# Tuning an antibody Fv against Pseudoroseomonas glutathione peroxidase

The target is glutathione peroxidase from Pseudoroseomonas, possibly just one domain of it: MSTDTPPDRLSSNPKSPHYDAAAIERGVGVRFKGVEKNNVDEYCVSEGWVRLTLGNSVDRKGNPMTMKLQGTVEPYFRDAG

The starting Fv is: VH: QVQLQESGPGLVAPSQSLSITCTVSGFSLTRSRINWVRQPPGKGLEWLGMIRGDGSTSYNSALKSRLSISKDNSKSQVFLKMNSLHTDDTARYYCARSERSALFYWGQGTTLTVSS VL: DIVLTQSPASLSASVGETVTITCRASGNFWVPVAWYQQKQGKSPQLLVYYSKKLKDGVPSRFSGSGSGTQYSLKINSLQPEDFGSYYCQHRSSTSVTFGGGTKLEIK

Computed backbone of the complex, before any changes:
């Protein structure tokens, strides 16, 4: 049974080169350092980081504020389990 | 064609146990996810749990201590058991097959009333 | 777990109007949403899966949209048979969650 795994890097921003409509359509969950994160808007497994949205906080242009954290990233497809 | 049909006791006293059977046709339980969903009168939908093709289960965490889902692949039957019934467990109980993150096929449901 | 907040809880509209029902996820931008219709006394029926794909046989006046944490079901040119309740839904690998529902009444 082969492992069905999301892309190494995935962004929720449609204008990003790391946007993958097919993967996003299925739904992707992310565990970071073994803990489920529900506020990820981008990750990279090989570089070992996630970008988290910070609640309702926005920057001066009105974009959601984010924080990039380093650590082990384990993405999974939500429809696979 | 895919069909699911629930059957159960209808009326049960508090503190007793519930057993509902979902009988399926048109597909194999060994390659399917079957979900249980309930709906109290006038209320929304509440997911109870699921059983996967390989027999593994997942449950609604608020109800997990009282629930058990099992199946018999050769009889095309899935079973929901719930212990320690309360009047709040009065609801219509559905089984549904899921795929692609959605519940594509639903039974017509069976009503359980929990009353003294 | 991701909470789905569905709005409005109820709404009245006339035949021929366009209505929109919304579903907000409490987090995570990659949560595909399904939409169900439940007519009085009947089982729920799937309308939309993967947020925007119509199940076969669903009229094209229904459409799903959204991404990230905000999702919508739109019904164009409302018909008498469209009244009932509507639910959004998502799943994780181990759980399924429904929105609280929207009761659509025809004026």
């Amino acid at each position: 049974m082969s492992t069905d795994t999301p892309p190494d890097r995935l962004s929720s921003n449609p204008k990003s080169p790391h946007y993958d409509a097919a993967a996003i359509e299925r739904g992707v969950g992310v565990r970071f350092k073994g803990v489920e994160k529900n506020n990820v808007d981008e990750y990279c497994v090989s570089e070992g980081w996630v970008r988290l949205t910070l609640g309702n906080s926005v920057d001066r242009k009105g974009n959601p504020m984010t924080m990039k954290l380093q650590g082990t990233v384990e993405p999974y497809f939500r429809d696979a389990g | 064609q895919v069909q699911l049909q629930e059957s159960g006791p209808g009326l049960v006293a508090p503190s007793q146990s519930l057993s509902i059977t979902c009988t399926v046709s048109g597909f194999s339980l060994t390659r399917s996810r079957i979900n249980w969903v309930r709906q109290p009168p006038g209320k929304g939908l509440e997911w109870l749990g699921m059983i996967r093709g390989d027999g593994s289960t997942s449950y609604n965490s608020a109800l997990k201590s009282r629930l058990s889902i099992s199946k018999d692949n050769s009889k095309s039957q899935v079973f929901l058991k719930m212990n320690s019934l309360h009047t709040d467990d009065t609801a219509r109980y559905y089984c549904a097959r899921s795929e692609r993150s959605a519940l594509f096929y639903w039974g017509q449901g069976t009503t359980l009333t929990v009353s003294s | 777990d991701i909470v789905l907040t569905q709005s409005p809880a109820s709404l009245s509209a006339s035949v021929g109007e366009t209505v929109t029902i919304t579903c907000r996820a409490s987090g995570n931008f990659w949560v595909p949403v399904a939409w169900y219709q439940q007519k009085q006394g009947k089982s729920p029926q799937l309308l939309v899966y993967y947020s925007k794909k119509l199940k076969d046989g669903v009229p094209s006046r229904f459409s799903g949209s959204g991404s990230g944490t905000q999702y919508s079901l739109k019904i164009n040119s409302l018909q008498p048979e469209d009244f009932g309740s509507y639910y959004c839904q998502h799943r994780s690998s181990t759980s399924v969650t429904f929105g609280g529902g929207t009761k659509l009444e025809i004026k």

Numbering runs sequentially along each chain, without an antibody scheme. The structures are models, so read every effect on binding as computed rather than measured.

The site spans target strand residues, including L10, V28, V30, D41 and Y43, the helical stretch I24–R26, and several loop segments, including the tail R78–G81. At the start, CDR-L1 lies across the strands, CDR-L2 meets the helix and reaches target D79, and VH R52 hydrogen bonds to the backbone of target G81.

## Trial 1: VL R91K

Scoring VL R91K suggests essentially unchanged binding to the target. In CDR-L3, the arginine only grazes target R78 and G81, whereas the lysine hydrogen bonds to the backbone of target R78 and A80. VH S101 also gains a backbone bond to target R78, but VL W30 loses its packing on target V30, and VL K53 its packing on target E25. These changes may simply cancel. The starting design remains the running best.

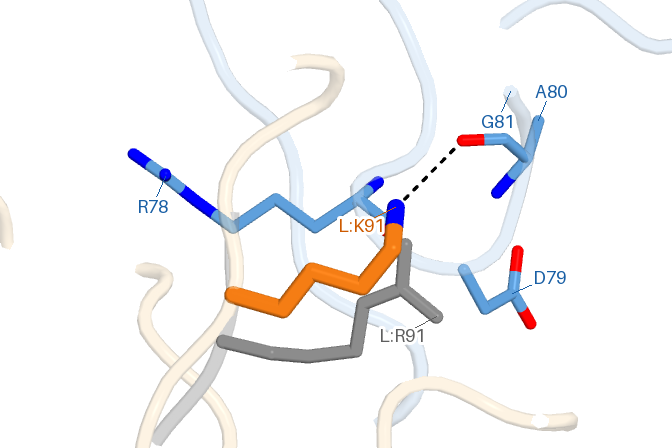
VL R91K near target R78, D79, A80 and G81, with the old side chain in gray, the new one in orange and target residues in blue. In every panel, a dashed line is a polar contact in that particular model; the text counts only contacts that most of the models share.

## Trial 2: VH S101K

Following VH S101K, this binder is predicted to bind much less tightly. The CDR-H3 serine sits at the edge of contact with target R26, R78 and D79, and the lysine variant cannot be placed reliably on the target. A long, positive side chain may be hard to fit near two arginines. The serine stays.

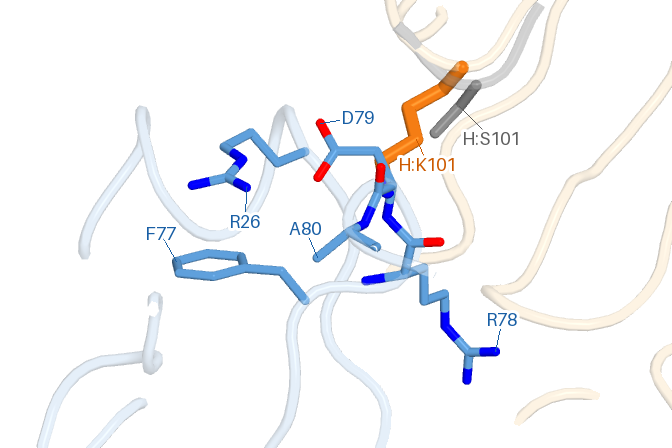
VH S101K laid onto the earlier design's pose, near target R26, F77, R78, D79 and A80.

## Trial 3: VH R100G, VL W30F and VL K53R

Once these three substitutions are considered, binding is expected to increase greatly over the running best.

In CDR-L1, VL W30 packs against target L10, S11, S12, I24, V28, V30, V40, D41, E42 and Y43. Phenylalanine keeps all but E42, and retains the backbone pairing with target V28, though a backbone bond to target R78 goes. Its nonpolar ring is a natural match for this largely hydrophobic pocket. In CDR-L2, VL R53 preserves the lysine's salt bridge to target E25 without its packing. VH position 100 makes no lasting contact as either residue.

The pose also shifts: VL P32 moves from target R26 and G27 to E25, and VL N28 stops packing on target N38. No single substitution can take the credit, and all three carry forward.

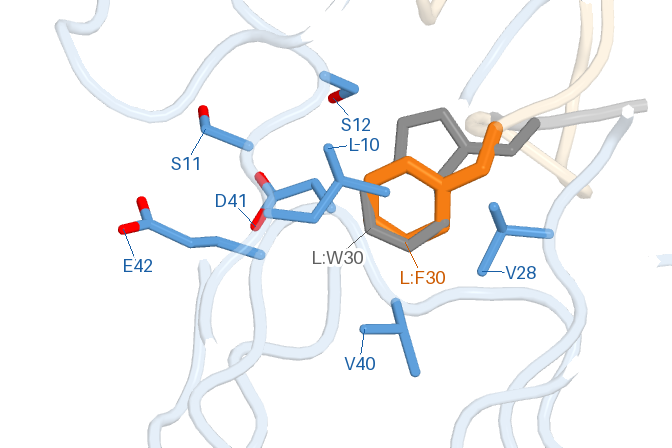
VL W30F among target L10, S11, S12, V28, V40, D41 and E42.

## Trial 4: VL F29R

Scoring VL F29R suggests far poorer binding. The CDR-L1 phenylalanine rests on target N39, V40, D41 and T53. Arginine gains a salt bridge to D41 and a hydrogen bond to T53, but of that packing it keeps only D41. VL I2 also lets go of target N38. The new polar bonds apparently cannot replace the ring's broad contact, and F29 is retained.

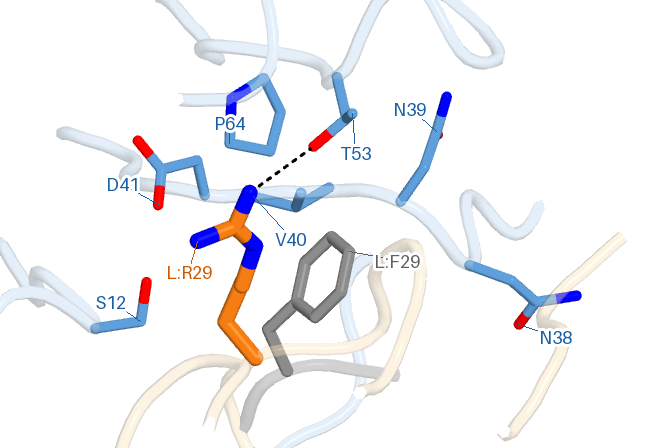
VL F29R beside target N38, N39, V40, D41 and T53.

## Trial 5: VL F30M

Following VL F30M, the binder is expected to hold the target much less tightly. Methionine keeps the backbone pairing with target V28 and restores the backbone bond to target R78, but its packing shrinks to target L10, I24 and V28. The pose shifts, bringing VL P32 back onto target R26 and G27 and VH R52 onto target G81. A slim, flexible chain probably fills the pocket less well than either aromatic ring, so hydrophobicity alone seems insufficient. F30 stays.

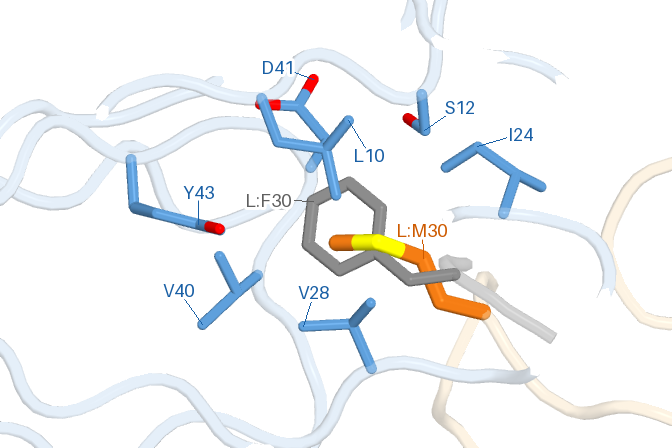
VL F30M among target L10, S12, I24, V28, V40, D41 and Y43.

## Trial 6: VH G100K

With VH G100K, binding is expected to increase relative to the running best. The glycine in CDR-H3 has no stable target contact, and lysine merely brushes target G81, so the contacts do not explain the gain. The lysine is carried forward.

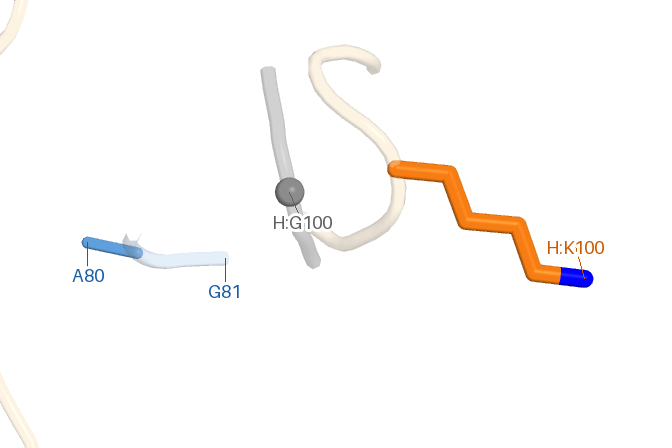
VH G100K near target A80 and G81.

## Trial 7: VL S93E

Scoring VL S93E suggests better binding. Serine in CDR-L3 hardly reaches target R78, while the longer glutamate packs against it and hydrogen bonds to the backbone of target D79. VH S98 also gains a bond to the backbone of target G81. The glutamate does bring a negative charge close to D79, but the firmer hold on the tail seems to outweigh that repulsion. This variant becomes the running best.

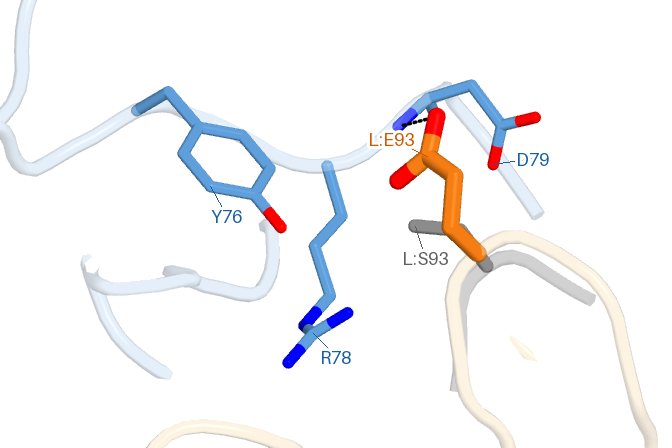
VL S93E beside target Y76, R78 and D79.

## Trial 8: VL F29Y

Following VL F29Y, the binder is predicted to bind less tightly. Tyrosine preserves the packing on target N39, V40, D41 and T53 and adds a hydrogen bond to T53. Elsewhere, VH S98 loses its bond to target G81, and VL R91 loses both a salt bridge and a backbone bond to target D79. Accommodating the hydroxyl may nudge the Fv enough to loosen the tail. Phenylalanine is kept.

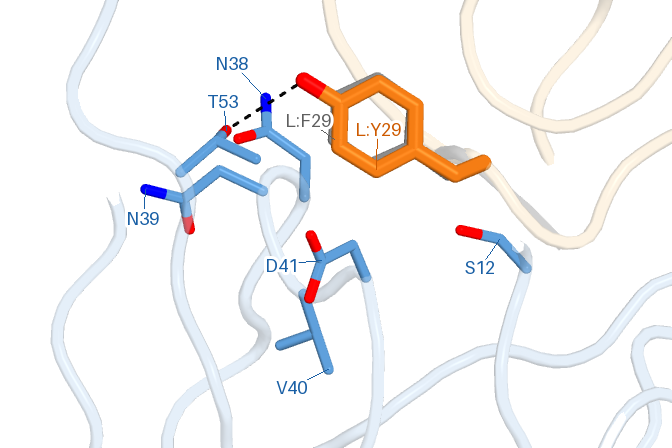
VL F29Y beside target N38, N39, V40, D41 and T53.

## Trial 9: VH R33P, VL G27T and VL P32W

Once this combination is considered, binding is expected to fall sharply. In the running best, VH R33 in CDR-H1 forms a salt bridge with target D79 and packs on G81. In CDR-L1, VL G27 skims target N38 and VL P32 rests on target E25. The variant has no dependable pose. Proline cannot supply the salt bridge, and the VL substitutions could distort or crowd their loop, but the causes cannot be separated. None is kept.

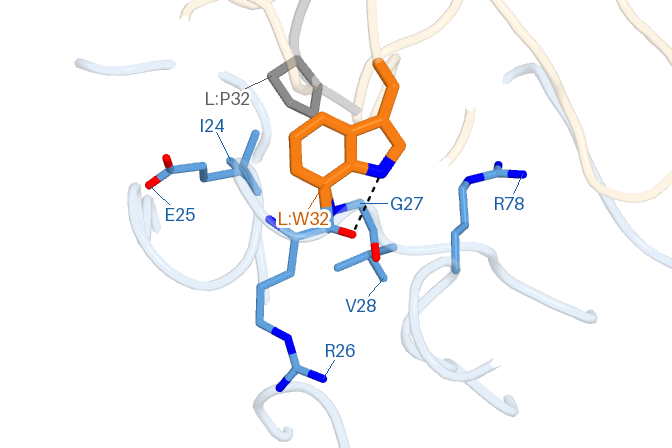
VL P32W near target I24, E25, R26, G27, V28 and R78.

## Trial 10: VH R52F

Scoring VH R52F suggests poorer binding. This CDR-H2 arginine now forms a salt bridge with target D79, whereas phenylalanine finds no consistent partner. The bonds from VH S98 and VL R91 to the tail's backbone disappear too, as does the packing of VL V31 on target R78. The charge pair likely helps position the tail for those other contacts. R52 stays.

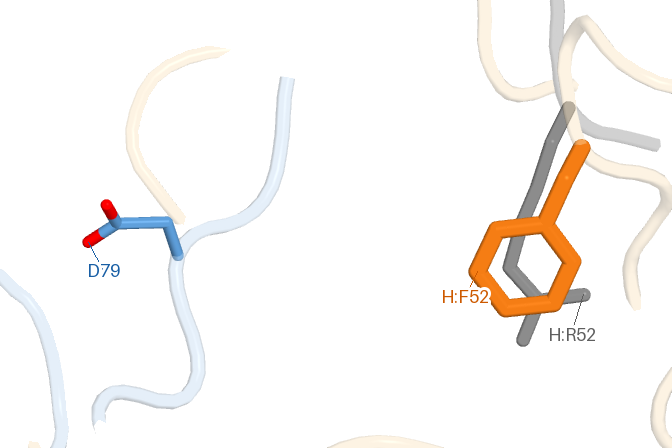
VH R52F near target D79.

## Trial 11: VH R33S, VL N28V and VL F30L

Following these substitutions, the binder is predicted to bind far less tightly, and its placement becomes uncertain. Serine removes the charge that VH R33 offers target D79. VL N28 pairs backbones with target N38 and hydrogen bonds to target R78, and valine has no polar side chain to offer. Leucine replaces the ring in the hydrophobic pocket with something smaller. Any of these could contribute, and the running best is unchanged.

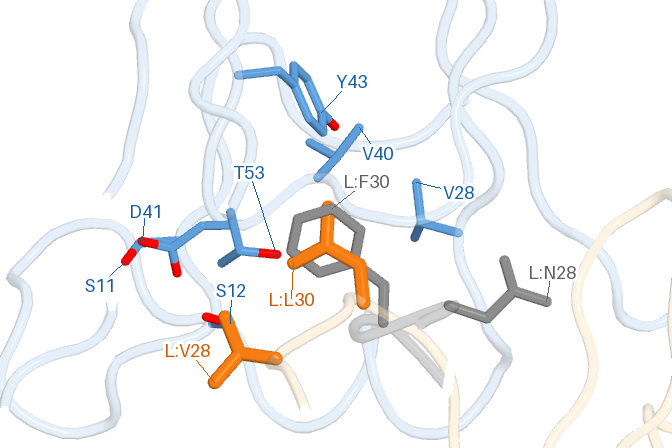
VL F30L and VL N28V near target S11, S12, V28, V40, D41, Y43 and T53.

## Trial 12: VL F29I

With VL F29I, binding is expected to drop steeply. Where phenylalanine covers target N39, V40, D41 and T53, the isoleucine variant yields no trustworthy pose. Alongside arginine and tyrosine, this suggests that the position needs a flat ring, preferably one without a polar tip. F29 remains.

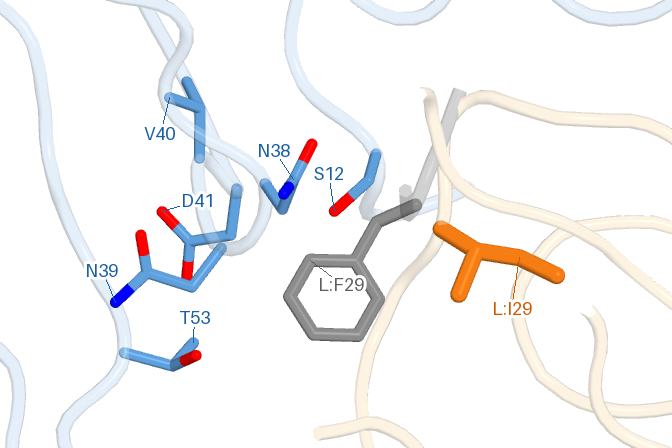
VL F29I beside target N38, N39, V40, D41 and T53.

## Trial 13: VL E93G

Scoring VL E93G suggests weaker binding. Glycine removes the repulsion with target D79, but also gives up the bond to its backbone and nearly all contact with target R78. The VH R33 salt bridge, the VH S98 backbone bond and the VL V31 packing on the tail go as well. As with serine, lack of reach is the likely problem. The glutamate stays.

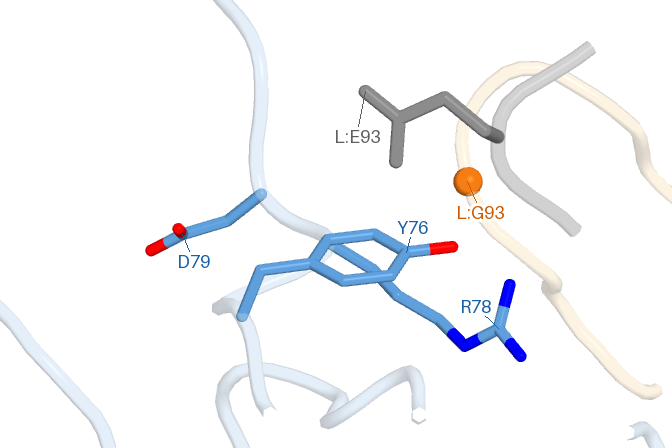
VL E93G beside target Y76, R78 and D79.

## Trial 14: VH E99N

Following VH E99N, the binder is expected to bind much less tightly. The CDR-H3 glutamate only grazes target G81, and asparagine makes no lasting contact, so direct interactions explain little. However, VH R33 loses its salt bridge to target D79, while VH S98 and framework residue VL S67 lose their bonds to the backbones of target G81 and S12, respectively. E99 may hold its neighbors in position, and it is retained.

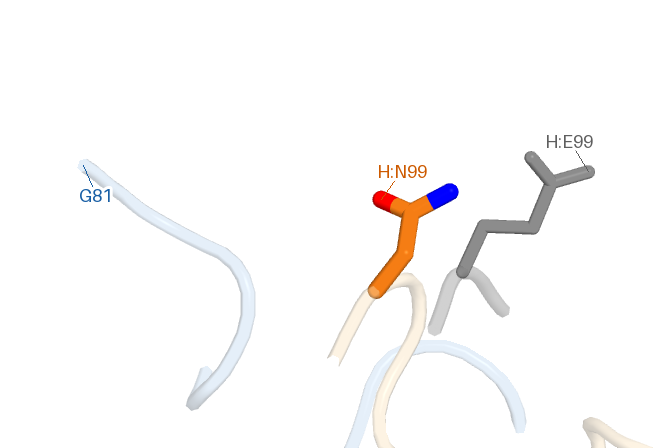
VH E99N near target G81.

## Trial 15: VH S98G, VL F29R and VL R91K

Once this variant is considered, binding is expected to decrease greatly. Glycine in CDR-H3 loses the serine's bond to target G81. VL R29 trades the ring's packing for contact with target S12 and a salt bridge to D41. VL K91 gives up both of the arginine's bonds to target D79 for contacts with R78 and G81.

VL P32 and Y50 gain packing around target R26, but VH R33 loses target D79, VL N28 loses target R78, and VL F30 loses target D41. F29R is predicted to be very costly alone and could account for much of this. R91K looks neutral only in the starting design, where R91 lacks those D79 bonds. None carries forward.

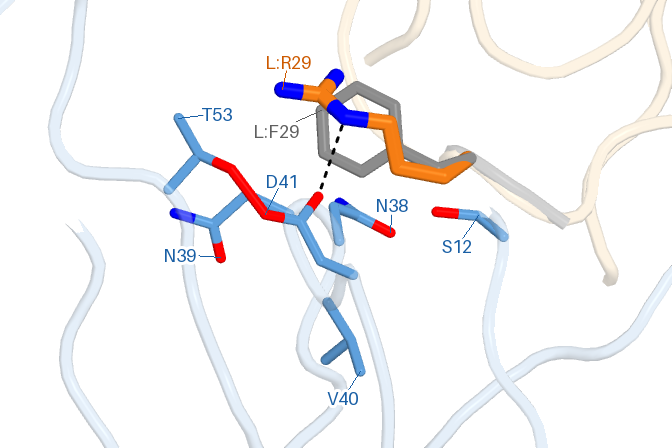
VL F29R near target S12, N38, N39, V40, D41 and T53.

## Trial 16: VL F30H, VL Y50L and VL R53P

Scoring these substitutions suggests far poorer binding, with no reliable pose. Histidine puts a smaller, polar ring where VL F30 fills the hydrophobic pocket. In CDR-L2, leucine replaces the tyrosine that packs on target E25, and proline removes the salt bridge to that same residue. Their separate effects are unknown, and the running best stands.

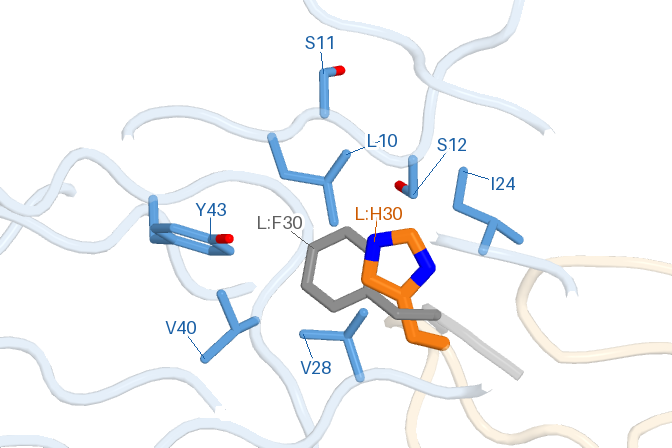
VL F30H near target L10, S11, S12, I24, V28, V40 and Y43.

## What this target wants from a binder

The best design overall comes from trial 7: VH: QVQLQESGPGLVAPSQSLSITCTVSGFSLTRSRINWVRQPPGKGLEWLGMIRGDGSTSYNSALKSRLSISKDNSKSQVFLKMNSLHTDDTARYYCARSEKSALFYWGQGTTLTVSS VL: DIVLTQSPASLSASVGETVTITCRASGNFFVPVAWYQQKQGKSPQLLVYYSKRLKDGVPSRFSGSGSGTQYSLKINSLQPEDFGSYYCQHRSETSVTFGGGTKLEIK

Relative to the start, it carries VH R100K, VL W30F, VL K53R and VL S93E. It is predicted to bind far better, and its interface is modeled with confidence.

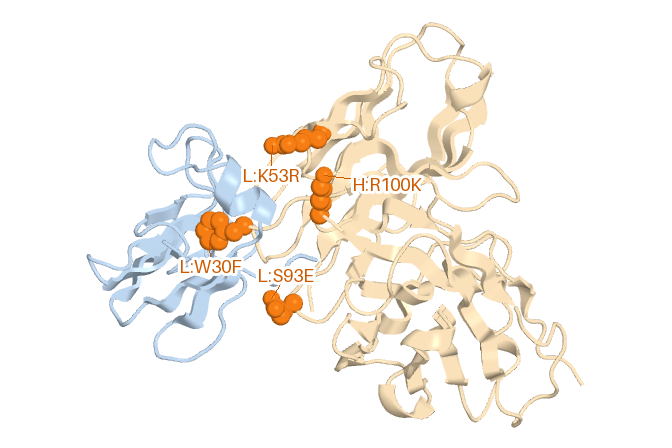
The whole final complex, with the target in pale blue, the binder in pale orange and side chains that differ from the start as orange spheres.

The predictions favor two phenylalanines in CDR-L1. VL F30 fills the pocket around target L10, I24, V28, V30, V40 and Y43, while VL F29 covers target N39–D41 and T53. Backbone pairing from VL N28 and F30 accompanies this packing.

At the target's tail, they favor a polar network. VH R33, VH R52 and VL R91 form salt bridges to target D79, VL E93 reaches target R78 and the D79 backbone, and VH S98 bonds to target G81. Glutamate at VH 99 and lysine at VH 100 are preferred despite little direct contact. At the helix, VL P32, Y50 and R53 meet target E25, though none is varied alone.

The predictions argue against replacing either CDR-L1 ring with a nonaromatic side chain, adding a hydroxyl at VL 29, putting lysine at VH 101, shortening VL E93, or removing the charge at VH 52 or 99. Here a new hydrogen bond or salt bridge is a poor trade if it costs ring packing or unsettles the tail.